User: The target is a putative Niemann-Pick type C2 protein from sand flies (Phlebotominae): MKMFLKVAQFILVFSISLNLSAAELVRFQECEEKSELACQIHAVRINPCPESSSDLPCKIKRGRSASIEFDYSTDFRATELDSRVYWNNEGVDLPLIGVDTNGCNIVSCPIEAHVNNTYTWTLNVSKKFPIRTFDIKMKVKNEDENFCCFLTKIRLTK

The starting design is a 64-residue minibinder: QSPTEQIKDQLEEMKEALPFLKAQMEEEAAGASKAERAQLEKDYNDIKGEYEDKMKEYKAMLAQ

Predicted complex (target, then binder):
């Protein structure tokens, strides 16, 4: 009895640690702009996001980082990927500074049409940003101006 | 909301954000190589230029 209890206790602690490091599914919405050949966003995940089960925006402390990833498939091929991230509020897109805009440094190019892929990116936030909720717009564009694009909310905190 | 008022609100958001974006550029640049710093400064100046261009368009709309 005591030996089985100790083994179960180790397994539980290990499982909890693995789960706490996992990216959490979040709500997202399509961008208003559309490309000629479409991209389907299947899921968006953010780590850390303890708020994911409550439908609230993920809280990201200023001066910290979060991983943002998304699952997608495209109706287009891409040999080049231009990756842009924006702070969006009330229709104003303000480019995030310090983002590597070459998406082929993040995924293996070329990407092929009708193939499921995952794109993962790190959001770094200055301690000087305002404490408020922002839409983050993610846009990844190929050489022919076809793109994947979505918005998700985050809450910046102290 | 009219198109003119929509652009005015957008310009106010950009103006409020520029100091934060500049601070972020400076923080990223502090640990960066010379080439990386030059690119970060260019990225900020491009955003500032977009704001200035949009402001010129807004003023032109008001003059009509």
């Amino acid at each position: 009895m005591k030996m089985f209890l100790k083994v179960a206790q180790f397994i539980l602690v290990f499982s909890i640690s693995l789960n706490l490091s996992a990216a959490e599914l979040v709500r997202f919405q399509e961008c208003e702009e559309k490309s000629e050949l479409a991209c389907q966003i299947h899921a968006v995940r953010i780590n850390p996001c303890p708020e994911s089960s409550s439908d609230l925006p993920c809280k990201i402390k200023r001066g910290r980082s979060a991983s943002i990833e998304f699952d997608y498939s495209t109706d287009f091929r891409a040999t080049e990927l231009d990756s842009r991230v924006y702070w969006n509020n009330e229709g104003v897109d303000l480019p995030l500074i310090g983002v590597d805009t070459n998406g082929c440094n993040i995924v293996s190019c070329p990407i092929e049409a009708h193939v499921n892929n995952t794109y993962t990116w790190t959001l770094n936030v200055s301690k000087k940003f305002p404490i408020r909720t922002f839409d983050i717009k993610m846009k990844v564009k190929n050489e022919d101006e076809n793109f994947c694009c979505f918005l998700t909310k985050i809450r910046l905190t102290k | 909301q009219s198109p003119t008022e929509q652009i005015k609100d957008q310009l106010e958001e950009m103006k409020e954000a520029l100091p934060f974006l500049k601070a972020q550029m400076e923080e990223e640049a502090a640990g960066a190589s010379k080439a990386e710093r030059a690119q970060l400064e260019k990225d900020y100046n491009d955003i500032k230029g977009e704001y200035e261009d949009k402001m010129k368009e807004y003023k032109a709309m008001l003059a009509q």

What does the site look like?

Model: It spans target strands and loops. The binder's first helix lies across target V92, L94, I97 and the loop from S126 to P130, while its second helix meets P95 and I97. Residues numbered above 64 here are the target's, and the others are the binder's. The structures, and each change's effect on binding, are computed rather than measured.

User: Each step starts from the best design so far, the incumbent. Tell me if M14->L compromises binding.

Model: Yes, predicted binding is compromised. M14, on the first helix, rests against target V92 and L94, and the variant has no reliable modelled placement. Branched leucine may fit that patch less well than flexible methionine.

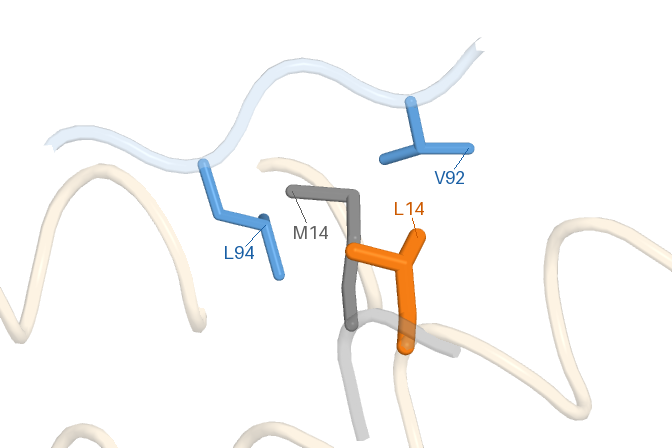
M14->L beside target V92 and L94, with the old side chain gray, the new one orange and target residues blue. The close-ups each come from a single predicted structure, whose polar contacts are dashed; some don't hold up in repeat predictions, and the text doesn't count them.

User: Claim: the variant with L21->V and M25->R is a better binder than the incumbent. Agree or disagree?

Model: Disagree; it is predicted to bind worse. On the first helix, L21 grazes target L94, P95, I97 and F129, and M25 leans on I97. The variant's position is uncertain. Either shortening a side chain or adding charge could be costly beside this nonpolar surface.

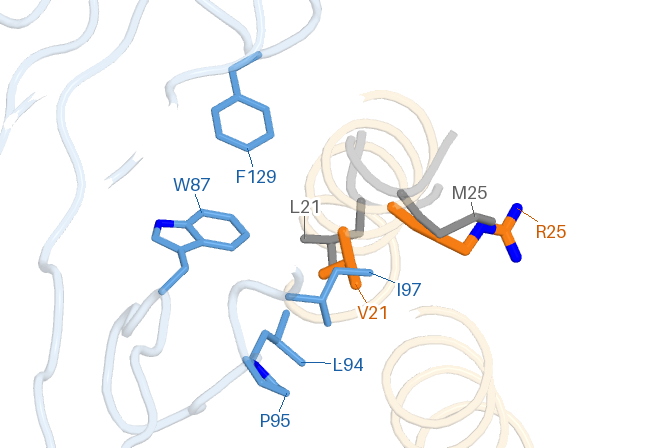
L21->V and M25->R near target L94, P95, I97 and F129.

User: Is it correct to say that E16->R with I47->K outperforms the incumbent?

Model: Incorrect; it underperforms in the prediction, with no dependable docked structure. First-helix E16 only brushes target R132, while second-helix I47 covers P95 and I97. Arginine might repel R132, or lysine might spoil a hydrophobic contact.

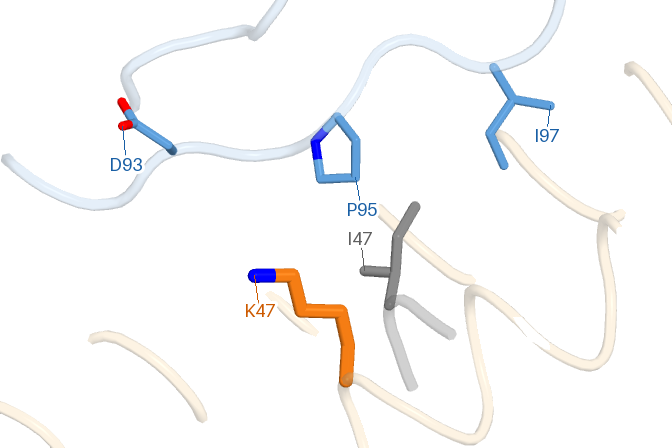
I47->K near target D93, P95 and I97.

User: If E27->I went into the binder, would the complex be more or less stable?

Model: Less stable, as modelled. E27, late in the first helix, hydrogen-bonds to target S126. Isoleucine's side chain cannot do so, which may explain the decline, though its own contacts are unresolved.

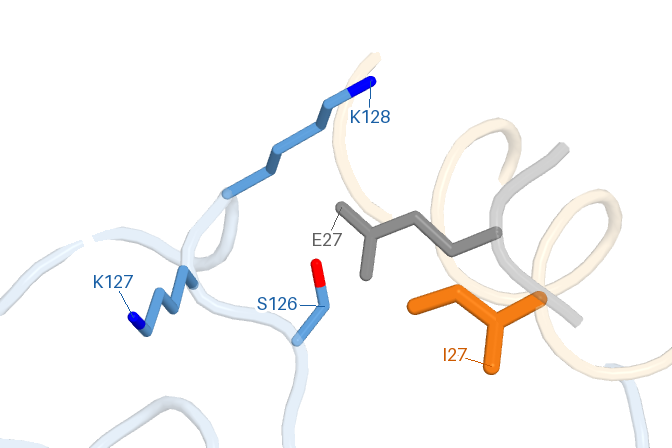
E27->I beside target S126, K127 and K128.

User: Tell me if combining M14->Y, Q24->H and M25->Q compromises binding.

Model: Yes, binding is expected to weaken. Besides replacing the methionines against target V92, L94 and I97, this removes Q24, which touches F129 and hydrogen-bonds to the N124 backbone. No trustworthy arrangement emerges, and the blame cannot be divided.

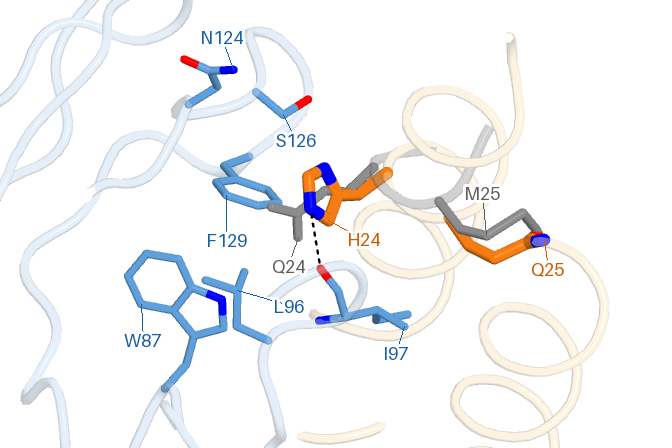
Q24->H and M25->Q near target I97, N124, S126 and F129.

User: Claim: Q10->M makes a better binder. Agree or disagree?

Model: Disagree; computed binding is worse. Q10, early in the first helix, lies against target V92. Methionine would seem to suit a valine neighbor, but it cannot be placed reliably, so the contacts leave this unexplained.

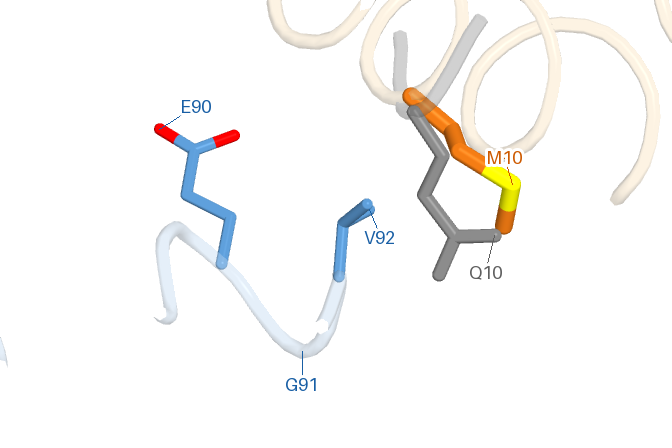
Q10->M beside target E90, G91 and V92.

User: Is it correct that Y44->I outperforms the incumbent?

Model: Incorrect; it is predicted to underperform. Y44 reaches target I97 from the second helix. The shorter isoleucine may not span that gap, although the variant's geometry is uncertain.

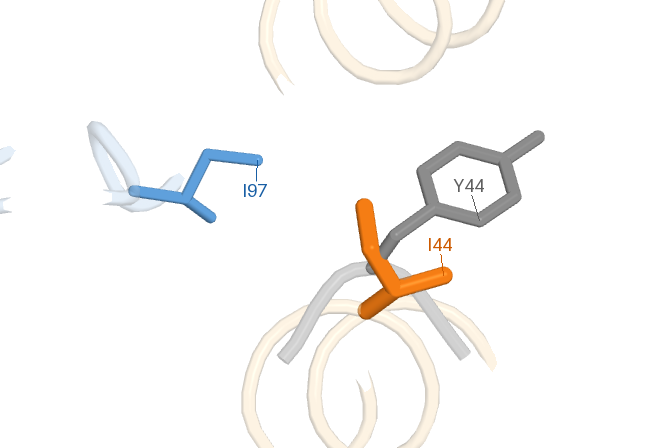
Y44->I beside target I97.

User: Would A23->W make the complex more or less stable?

Model: Less stable, by prediction. First-helix A23 nestles against target K128. The tryptophan variant finds no convincing fit, perhaps because its bulky ring crowds the loop.

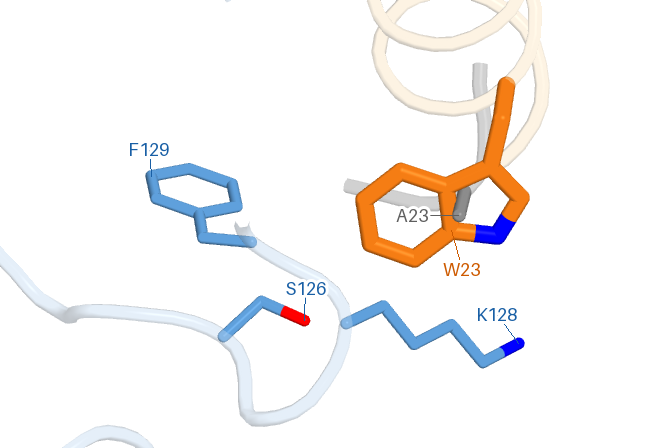
A23->W near target S126, K128 and F129.

User: Tell me if F20->Y with Q24->N compromises binding.

Model: No, predicted binding is about the same, so the starting design remains the incumbent. On the first helix, Y20 keeps the ring contacts of F20 with target K128, F129 and P130. N24 still touches F129, but meets I97 and hydrogen-bonds to its backbone instead of that of N124. Both changes preserve the side chain's character, which probably explains the tolerance.

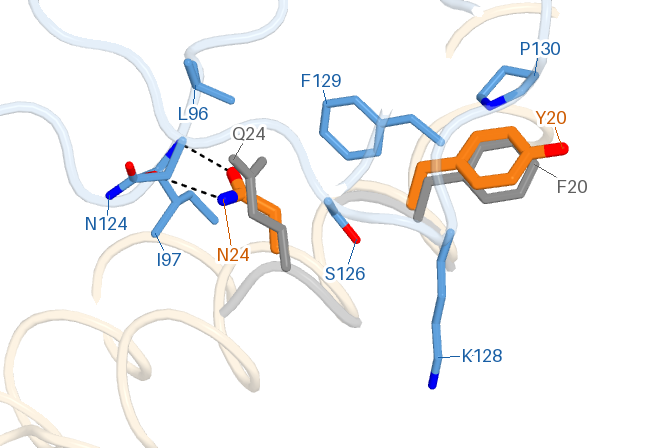
F20->Y and Q24->N near target I97, N124, K128, F129 and P130.

User: Claim: E16->Y improves on the incumbent. Agree or disagree?

Model: Agree; it is predicted to bind far better and becomes the incumbent. Where glutamate only skimmed target R132, tyrosine lies against W87 and P130, whose rings plausibly suit an aromatic partner. Binder Q24 also gains a hydrogen bond to the S126 backbone and loses contact with F129.

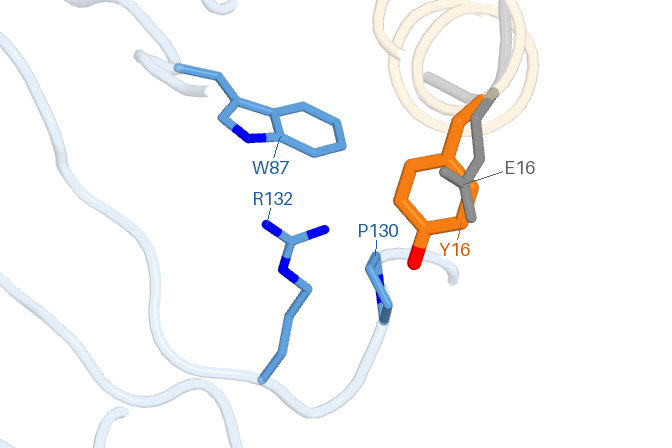
E16->Y beside target W87, P130 and R132.

User: Is it correct that Q24->F outperforms this new incumbent?

Model: Incorrect; modelled binding is far worse, with no settled placement. Q24 sits against target I97 and S126 and hydrogen-bonds to the backbone of N124 and S126. A phenyl ring cannot make those bonds and may be too large here.

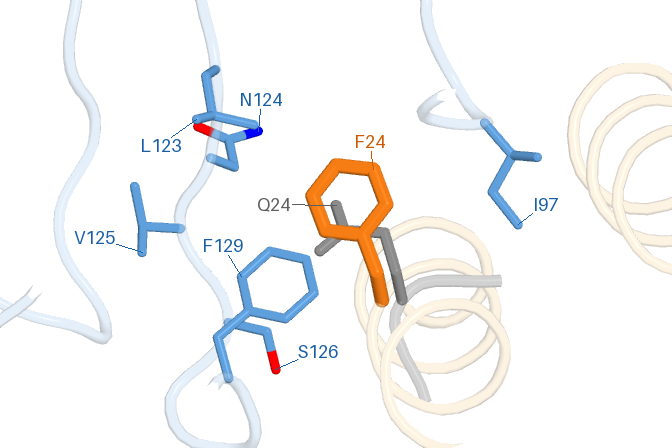
Q24->F near target I97, N124, S126 and F129.

User: If A23->G went in, would the complex be more or less stable?

Model: Much less stable, as computed. Glycine hardly reaches target K128, which alanine contacted. Binder F20 also loses K128, and Q24 loses its bonds to the N124 and S126 backbone. Alanine's methyl group may both fill a small space and steady the helix.

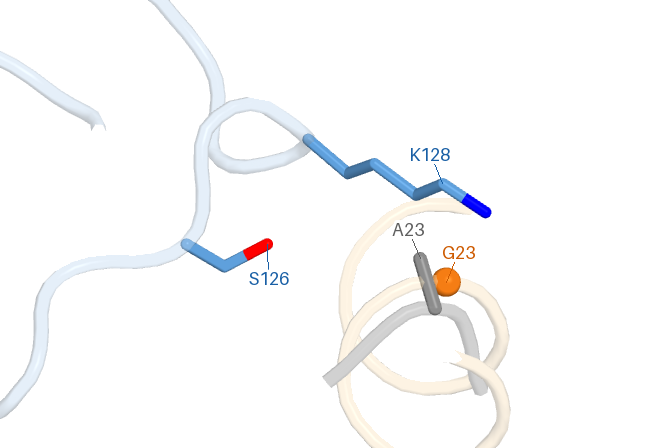
A23->G beside target S126 and K128.

User: Tell me if A17->L compromises binding.

Model: It doesn't; it strengthens predicted binding and is kept. First-helix A17 touched target W87, whereas leucine reaches L94 and F134, probably filling hydrophobic space. Binder Q24 picks up V125, although Y16 and F20 lose contact with W87.

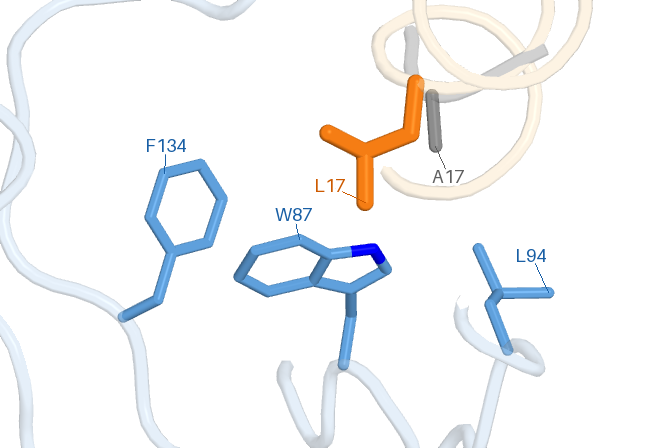
A17->L near target W87, L94 and F134.

User: Claim: L21->Y with D43->E binds better than the incumbent. Agree or disagree?

Model: Agree; modelled binding improves, and both changes carry forward. L21 met target L94; tyrosine adds P95, I97 and F129 and hydrogen-bonds to the L94 and P95 backbone. On the second helix, D43 had no consistent partner, while the longer glutamate reaches I97 and bonds to the G98 backbone. Other contacts shift too, with Q24 losing its bond to N124. This step cannot separate the contributions of the two changes.

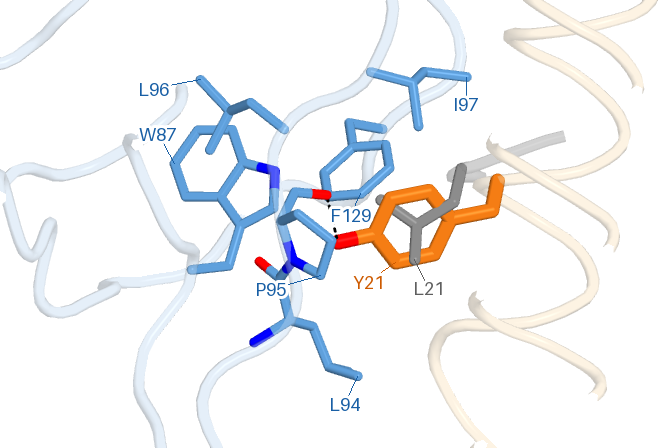
L21->Y among target L94, P95, I97 and F129.

User: Is it correct that Q10->E, E13->L and Q24->G together outperform the incumbent?

Model: Incorrect; predicted binding is far worse, and the variant cannot be positioned with confidence. Q10 hydrogen-bonded to the target G91 backbone, E13 bonded to N89 and formed a salt bridge with R132, and Q24 lay against I97 and S126. Any of these first-helix losses could matter, as could new negative charge near E90.

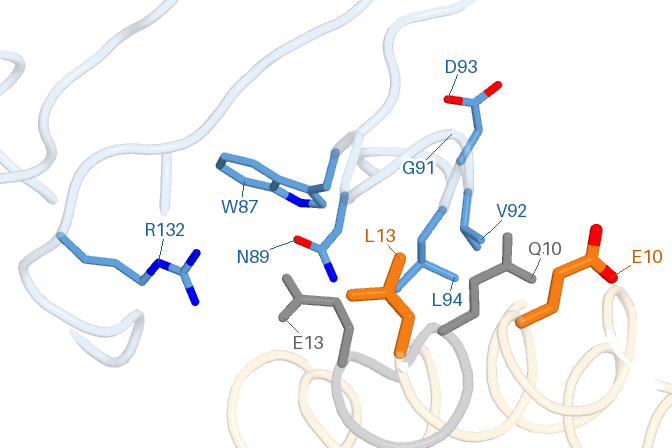
Q10->E and E13->L near target N89, G91, V92 and R132.

User: With D9->A, E13->F and L17->M, would the complex be more or less stable?

Model: More stable in the prediction, so all three join the incumbent. A9 removes a negative charge near target E90. F13 gives up the hydrogen bond and salt bridge, lying against N89 and L94. M17 keeps L94 and F134 and trades P130 for W87 and F129. Binder Q10 and Q24 gain hydrogen bonds to the backbone of E90 and I97, respectively. Reduced repulsion and better nonpolar packing may both contribute.

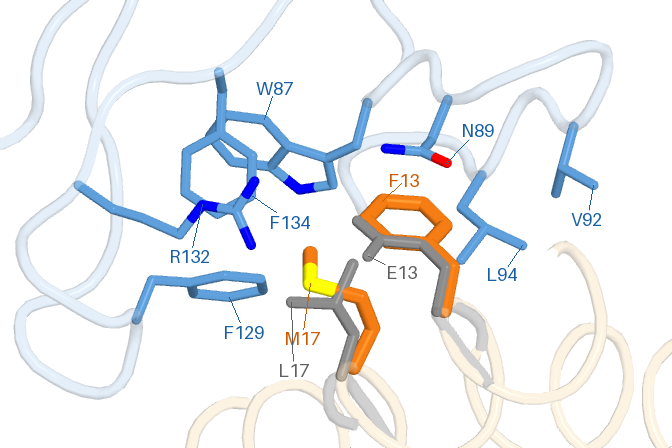
E13->F and L17->M among target W87, N89, L94, F129 and F134.

User: Tell me if Y21->E compromises binding.

Model: No, computed binding is about equal, and the incumbent keeps Y21. Glutamate retains only target I97, dropping tyrosine's backbone bonds and its contacts with W87, L94, P95 and F129. Among other shifts, binder Q24 regains bonds to the N124 and S126 backbone and M25 meets I97. These may compensate, or tyrosine may matter less than its contacts suggest.

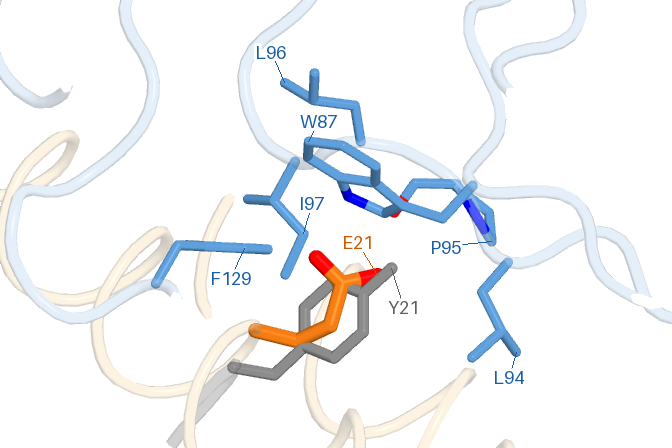
Y21->E near target W87, L94, P95, I97 and F129.

User: Claim: M14->F with I47->V makes a better binder. Agree or disagree?

Model: Disagree; it is expected to bind worse, and neither change is kept. F14 still meets target V92 and L94, and V47 still meets P95, so the contacts alone do not explain the decline.

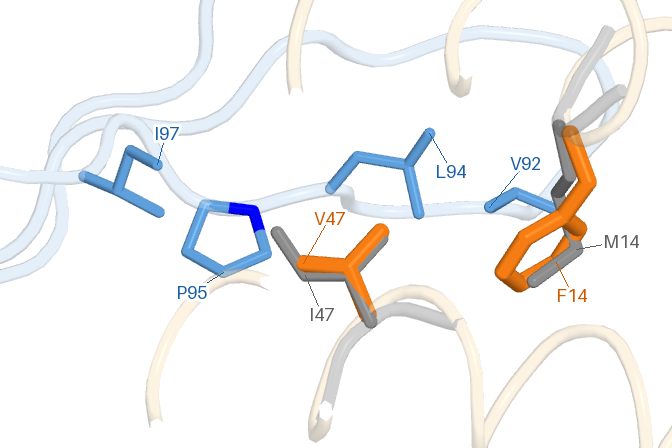
M14->F and I47->V near target V92, L94, P95 and I97.

User: Which design comes out best overall?

Model: The one carrying D9->A, E13->F, E16->Y, A17->M (by way of leucine), L21->Y and D43->E. It has a confidently modelled interface and is predicted to bind far better than the start.

Its sequence is: QSPTEQIKAQLEFMKYMLPFYKAQMEEEAAGASKAERAQLEKEYNDIKGEYEDKMKEYKAMLAQ

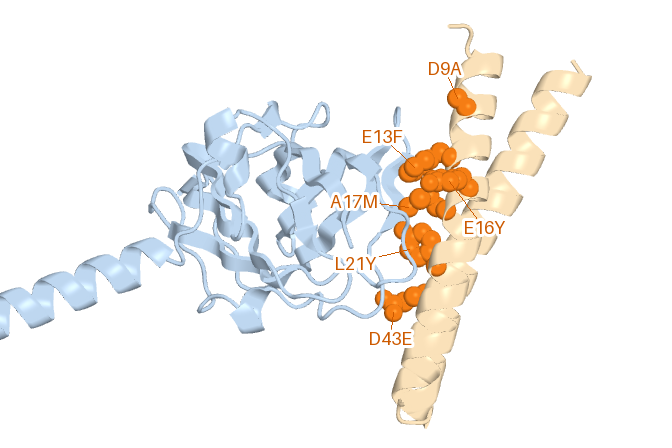
The final complex, with the target pale blue, the binder pale orange and side chains that differ from the start as orange spheres.

User: What does this target want from a binder?

Model: The predictions favor a broad hydrophobic face on the first helix. The clearest evidence is for tyrosine at 16, beside target P130, and a sizeable nonpolar side chain at 17, reaching L94 and F134. Methionine at 14 suits V92 and L94, and an aromatic ring at 20 covers K128 to P130. A9, F13 and E43 are favored only as parts of combinations, while position 21 accepts tyrosine or glutamate.

Around that face, they favor alanine at 23 and hydrogen-bonding side chains at 10, 24 and 27, especially an amide at 24. On the second helix, they favor keeping Y44 and I47 near target I97 and P95. The changes to avoid are glycine or great bulk at 23, leucine at 14, isoleucine at 44, and nonpolar replacements at 10, 24 or 27.